Fitting a helical minibinder to a ChrB N-terminal domain

A tyrosine projected from a sheet of largely nonpolar side chains, with two arginines in the loops nearby. This site belonged to the target, a ChrB N-terminal domain-containing protein from Gammaproteobacteria.

Target sequence: MKLWLALVIGLPTANATARMRAWRTLKASGAAVLRDGVYLLPHSQDCLETFQAVEHDILAINGTAYLLPVHDPDGERFAPLFDRREDYMQLHEDIERCLSQLTSQTAQASIKHARKLRKAMTSLNKIDFFPGEVRSQVSAKLSELEQSCASVMTH

Starting 65-residue minibinder: SSEEDAKHVLFDIARSVFEDPKLTRKERRKIAKGGLLLIKIIKENFGEDEDVNDIEKMFNKFLAQ

The two are predicted to dock like this:
């Protein structure tokens, strides 16, 4: 990936609620934090809209914000900052545990847990900008769990 | 490191301000102002750096025009 977006911000010391909102939006976006006040995302339409929304909110509270296009000519400097391998590995472990606990007696609890795991997968996929084999492996395992839950309910 | 990554961002936006023929004067000024804020953050967290100081002088000179 050669094109990136940097958001450089200065928040006023007042308005703690607005500062917390901006921080939560940035955290949910999957942005890399280079330092407090310097955030990075891939140059995509969705990421641009996210940073534009944060820029707007910060300016509305008399902060400073600059949304800057950044080029990485080698294309490999920043992508490692968005590695989601550990998050997918944790999700994989949770799926395996749920599958190992699935019986006719635990089916309702396991189905409820599988739905939470699907929601977690969907959320993680949204910030996995450079998907690899681990994502495909975990996706397949979650589908296996969902199929097993359906099978237990019919048999 | 986060210091090296933040400095890379600064060096690239400096290149854009002074070497990208497609940018308008208004765009260059906005990027240079963002660069000065980034320089402030870099200095506050990592201390003085000769290359960062040189870019700061270039941005201030450009913005004074």

Binder helix 2 crossed that tyrosine, target Tyr66, and reached target Arg35, while helix 1 lay along target Leu68, Val70, Arg77 and Phe78. All structures and outcomes were computed rather than measured, with effects on binding estimated from the modelled interfaces. Each round mutated the running best, initially the starting binder.

Round 1. The mutations p.Asp12Asn and p.Ile31Val altered both helices. Asp12 had rested against target Val70 and His71, hydrogen-bonding to the latter's backbone, and Ile31 had touched target Leu68. The variant ranked lower. It could not be placed reliably on the target, so contacts could not explain the cost of these conservative changes.

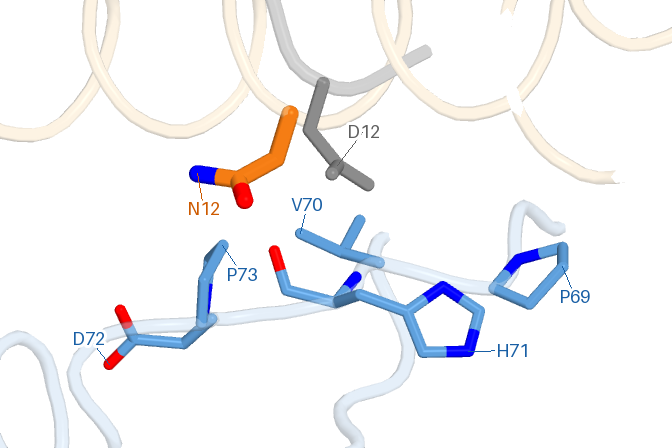
Binder p.Asp12Asn near target Val70 and His71, with the old side chain gray, the new one orange and target residues blue. Only one of the repeated predictions is pictured each time, with dashes for its possible hydrogen bonds; the text follows the consensus of the predictions, so the two can differ.

Round 2. This round combined p.Asp12Ile, p.Gly34Val, p.Ile41Leu and p.Asn45Glu. Asp12 had bonded to target His71. On helix 2, Gly34 had grazed target Val8, Tyr66 and Leu68, Ile41 had covered target Arg35, Gly37 and Val38, and Asn45 had hydrogen-bonded to that arginine. The combination underperformed badly in silico, and its placement was uncertain. Valine may have crowded the sheet where glycine allowed a close approach.

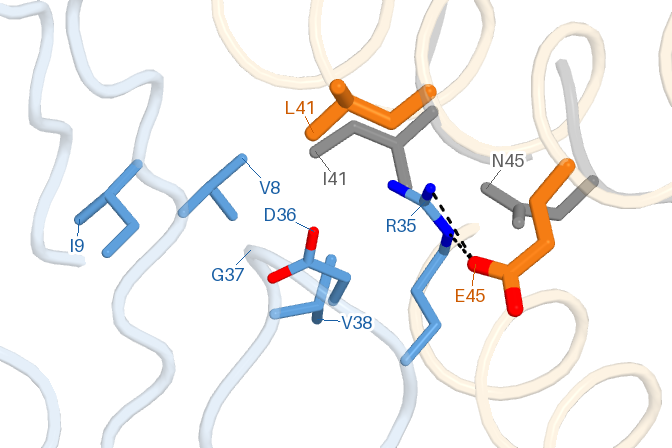
Binder p.Ile41Leu and p.Asn45Glu near target Arg35, Gly37 and Val38.

Round 3. With p.Asp12Tyr and p.Gly34Tyr, aromatic rings replaced the aspartate beside target His71 and the glycine facing the sheet. The design ranked far lower. No dependable binding geometry emerged, and bulk at binder position 34 was again a possible cause.

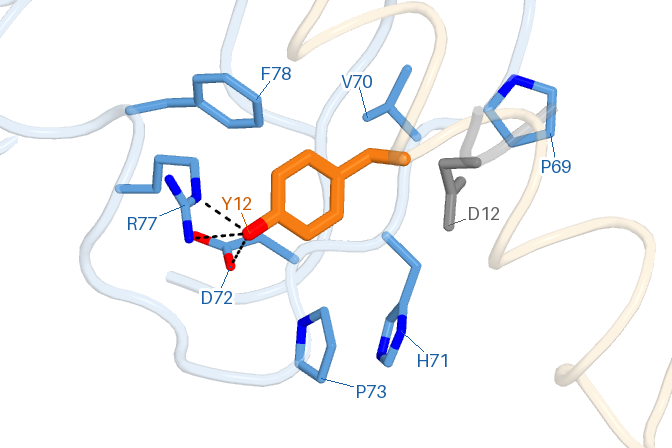
Binder p.Asp12Tyr beside target Val70, His71 and Pro73.

Round 4. A single mutation, p.Ile13His, changed the helix 1 residue resting on target Leu68. It ranked far below the running best. The resulting model was unreliable, but a polar imidazole was probably a poor partner for a leucine side chain.

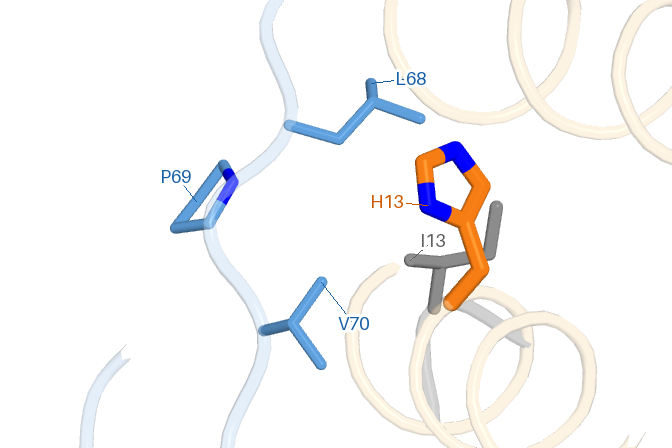
Binder p.Ile13His, overlaid on the earlier pose, near target Leu68, Pro69 and Val70.

Round 5. Next came p.His8Gln, p.Val9Tyr, p.Ile13Met and p.Gly34Tyr. His8 had lain against target Arg77 and Phe78, hydrogen-bonding to that arginine and the target His71 backbone. Val9 had touched target Val70, Ile13 had met target Leu68, and Gly34 had skimmed the sheet. The variant underperformed in silico. Without a trustworthy complex, no single mutation could be blamed.

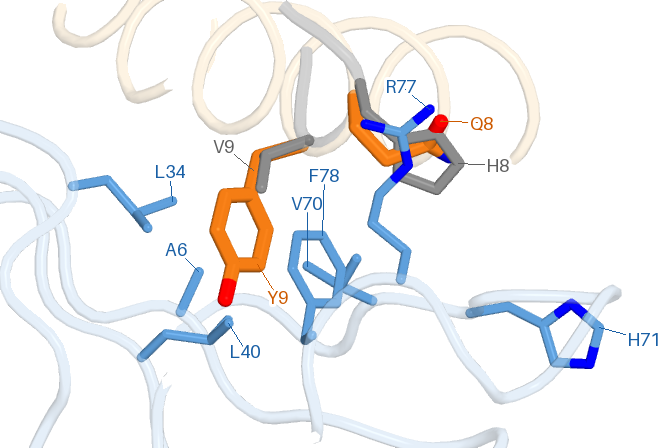
Binder p.His8Gln and p.Val9Tyr, overlaid on the earlier pose, near target Val70, Arg77 and Phe78.

Round 6. The pair p.Asp12Gln and p.Leu37Tyr replaced the aspartate bonded to target His71 and a helix 2 leucine lying on target Val8, Ile9 and Tyr66. This design ranked higher and became the running best. Tyr37 additionally reached target Gly10 and Thr64, while Gln12 touched target Val70, His71 and Pro73. Binder positions 8 and 12 lost their hydrogen bonds, although binder Glu4 gained a backbone hydrogen bond with target Arg77. Broader packing plausibly outweighed the losses.

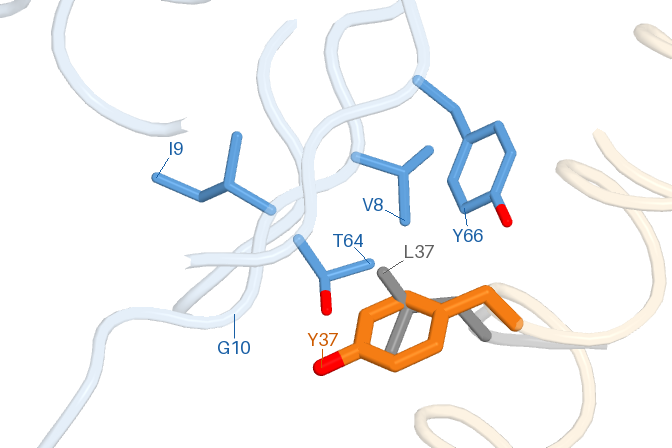
Binder p.Leu37Tyr over target Val8, Ile9, Gly10, Thor64 and Tyr66.

Round 7. The mutation p.His8Tyr exchanged a ring that still leaned on target Arg77 and Phe78. It outperformed the running best in silico and was carried forward. Tyr8 kept both contacts and added a hydrogen bond to target Asp72, suggesting that its longer reach joined aromatic packing to a useful polar interaction.

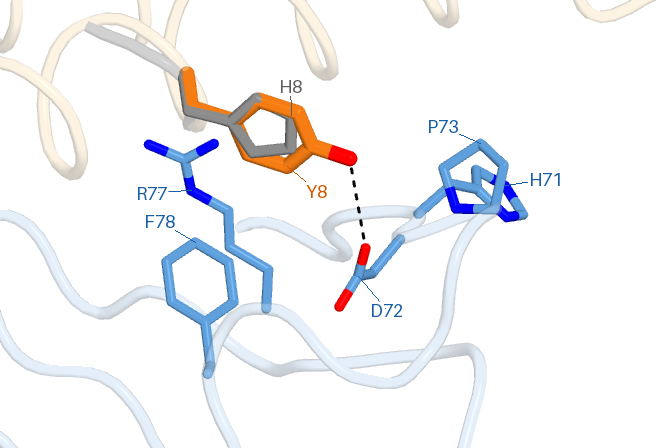
Binder p.His8Tyr beside target Asp72, Arg77 and Phe78.

Round 8. Here p.Val9Ile accompanied p.Ile13His. Val9 had by then contacted target Val70 and Phe78, and Ile13 still met target Leu68. The pair ranked far lower. Its position on the target was unresolved, but round 4 made histidine the likelier cause.

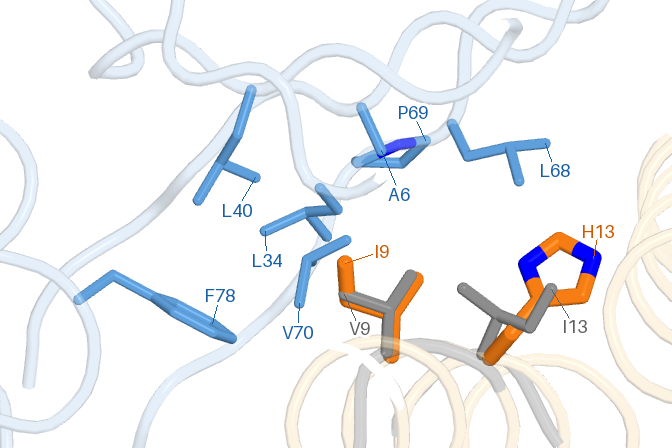
Binder p.Val9Ile and p.Ile13His near target Leu68, Val70 and Phe78.

Round 9. The mutations were p.Asp5His, p.Ala6Leu, p.Ile31Lys and p.Gly34Ala. Asp5 had touched target Leu34 and Phe78 and formed a salt bridge with target Arg77. Ala6 had brushed target Leu34, Ile31 had met target Leu68, and Gly34 had grazed target Tyr66 and Leu68. In silico, the set underperformed by a wide margin. The binder adopted a different pose, in which no new residue made a persistent contact. Charge or added bulk facing the sheet may have displaced helix 2.

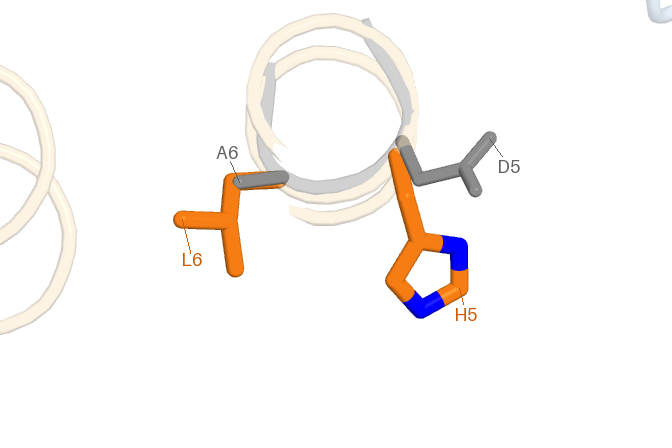
Binder p.Asp5His and p.Ala6Leu, with the two binders superimposed and no target residues drawn.

Round 10. Together, p.Tyr8Glu and p.Leu38Ile replaced the tyrosine bonded to target Asp72 and a helix 2 leucine touching target Val38. The result ranked far lower. Glu8 stayed against target Arg77 and Phe78 without the hydrogen bond, and Ile38 contacted target Val8 instead. Losing the ring and bringing a carboxylate near target Asp72 could both have hurt.

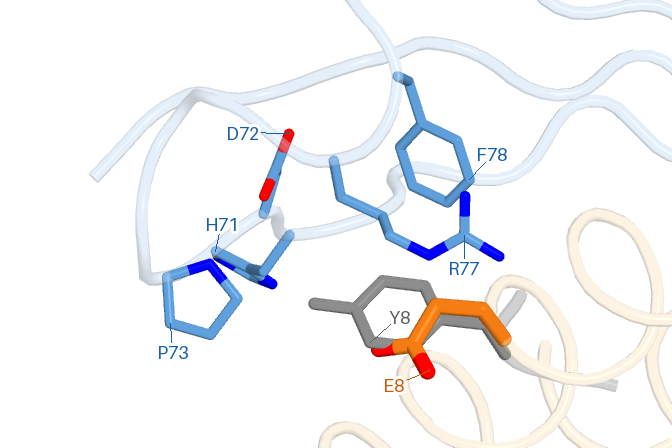
Binder p.Tyr8Glu near target Asp72, Arg77 and Phe78.

Round 11. Helix 2 received p.Tyr37Phe and p.Asn45Asp. Tyr37 had spanned the sheet around target Tyr66, and Asn45 had hydrogen-bonded to target Arg35. The variant ranked higher, and both mutations were kept. Phe37 preserved the tyrosine's contacts, so the hydroxyl appeared dispensable. Asp45 formed a salt bridge with target Arg35, a plausible source of the gain, although it was not tested alone.

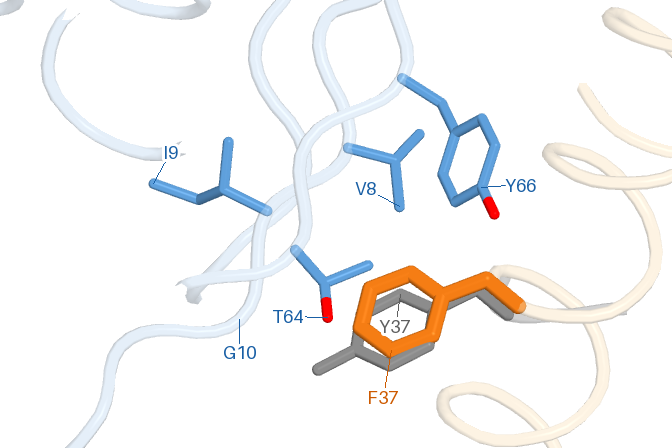
Binder p.Tyr37Phe over target Val8, Thr64 and Tyr66.

Round 12. In this new background, p.Ile13His again replaced the isoleucine on target Leu68. It underperformed in silico. His13 kept that contact and hydrogen-bonded to the target Pro69 backbone. Elsewhere, binder Ser16 gained a bond to target His71, while binder Ser2 lost one to target Leu34. The new bonds perhaps failed to repay the cost of removing water from the imidazole.

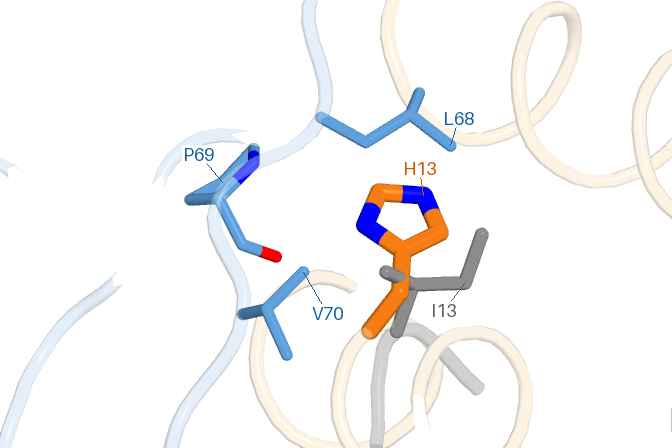
Binder p.Ile13His beside target Leu68, Pro69 and Val70.

Round 13. With p.Ile13Glu and p.Leu38Ser, polar groups replaced side chains that had touched target Leu68 and target Val8 and Val38, respectively. The design ranked far lower. No convincing complex was predicted, possibly because both helices had lost nonpolar surface.

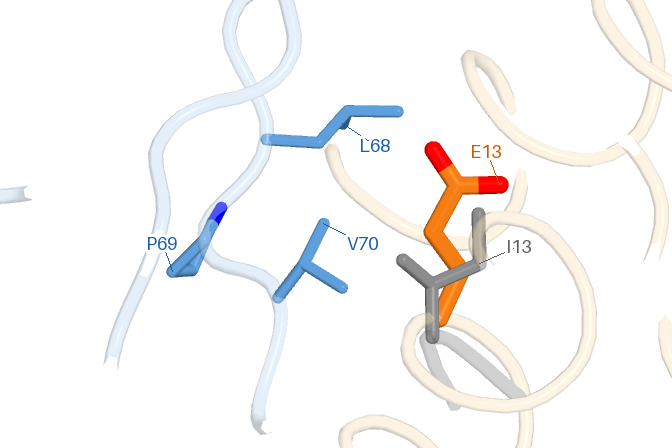
Binder p.Ile13Glu, overlaid on the earlier pose, near target Leu68, Pro69 and Val70.

Round 14. The mutations p.Phe37Leu and p.Leu38Ala shortened neighbors that had covered the sheet around target Tyr66, Val8 and Val38. This pair ranked below the running best. Leu37 did not reach target Gly10 or Thor64, and Ala38 lost target Val38, so reduced coverage was the likely cost.

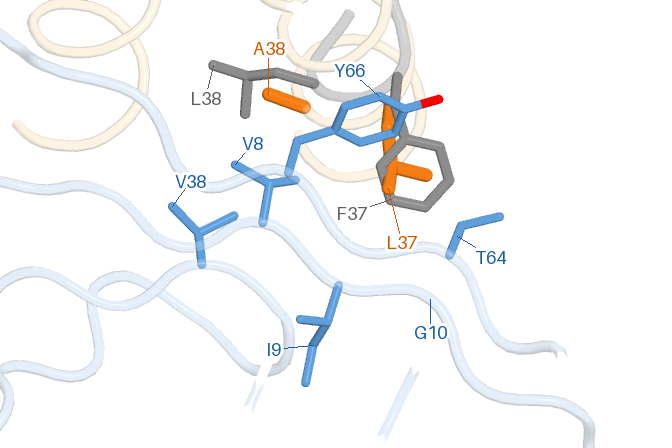
Binder p.Phe37Leu and p.Leu38Ala near target Val8, Val38 and Tyr66.

Round 15. This round joined p.Asp5Leu, p.Ala6Met, p.Val9Ile and p.Lys33Glu. Asp5 had paired with target Arg77, Ala6 had lacked a stable partner, Val9 had touched target Val70 and Phe78, and Lys33 had lain on target Tyr66. The combination outperformed the running best in silico and replaced it. Leu5 gave up the salt bridge but nestled among target Leu34, Arg77, Phe78 and Leu81, while Met6 reached target Leu34, Arg35 and Val38. Binder Ile9 and Glu33 kept their predecessors' partners, and binder Lys30 regained a salt bridge to target Glu55 seen in the starting model. A larger hydrophobic patch probably helped, although no mutation was isolated.

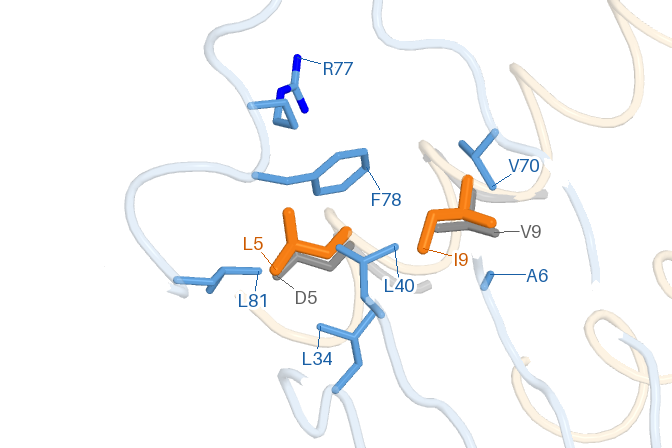
Binder p.Asp5Leu and p.Val9Ile near target Leu34, Val70, Phe78 and Leu81.

Round 16. The mutation p.Ile9Tyr enlarged the residue against target Val70 and Phe78. It ranked lower. Tyr9 added contacts with target Ala6, Leu40 and Leu68 and hydrogen-bonded to the target backbone at Trp4, Ala6 and Leu68. These contacts did not explain the decline, although burying a bulky ring and its hydroxyl may have been costly.

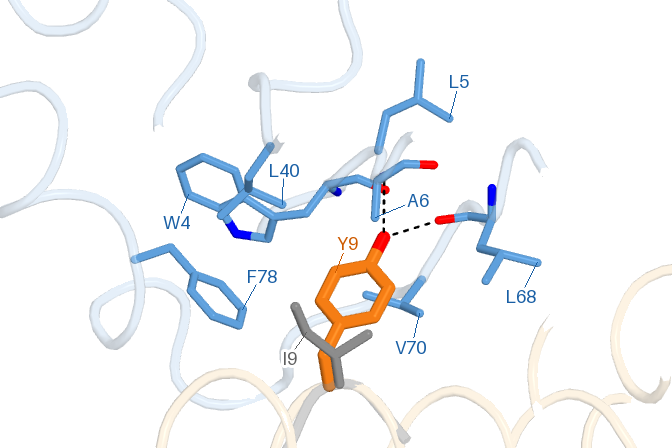
Binder p.Ile9Tyr among target Trp4, Ala6, Leu40, Leu68, Val70 and Phe78.

The overall best came from round 15 and ranked far higher than the start, with a confidently predicted interface. It carried p.Asp5Leu, p.Ala6Met, p.His8Tyr, p.Val9Ile, p.Asp12Gln, p.Lys33Glu, p.Leu37Phe and p.Asn45Asp.

Final sequence: SSEELMKYILFQIARSVFEDPKLTRKERRKIAEGGLFLIKIIKEDFGEDEDVNDIEKMFNKFLAQ

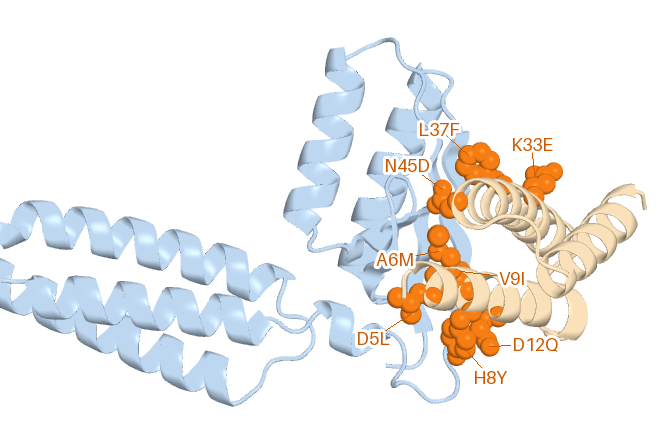
The final complex, with the target pale blue, the binder pale orange and side chains differing from the start as orange spheres.

The predictions favored a nonpolar binder face with polar partners at its edges. On helix 1, this meant Leu5 and Met6 around target Leu34, aliphatic residues at positions 9 and 13 against target Val70 and Leu68, and Tyr8 linking target Asp72, Arg77 and Phe78. On helix 2, it meant an aromatic ring at position 37 beside target Tyr66, Ile41 on target Val38, and Lys30 and Asp45 opposite target Glu55 and Arg35.

Single mutations argued against histidine at binder position 13 and tyrosine at 9, despite their added hydrogen bonds. The predictions also disfavored glutamate at 8 or 13, enlarging binder Gly34, and replacing binder Ile31 or Leu38, although that evidence came only from combined mutations.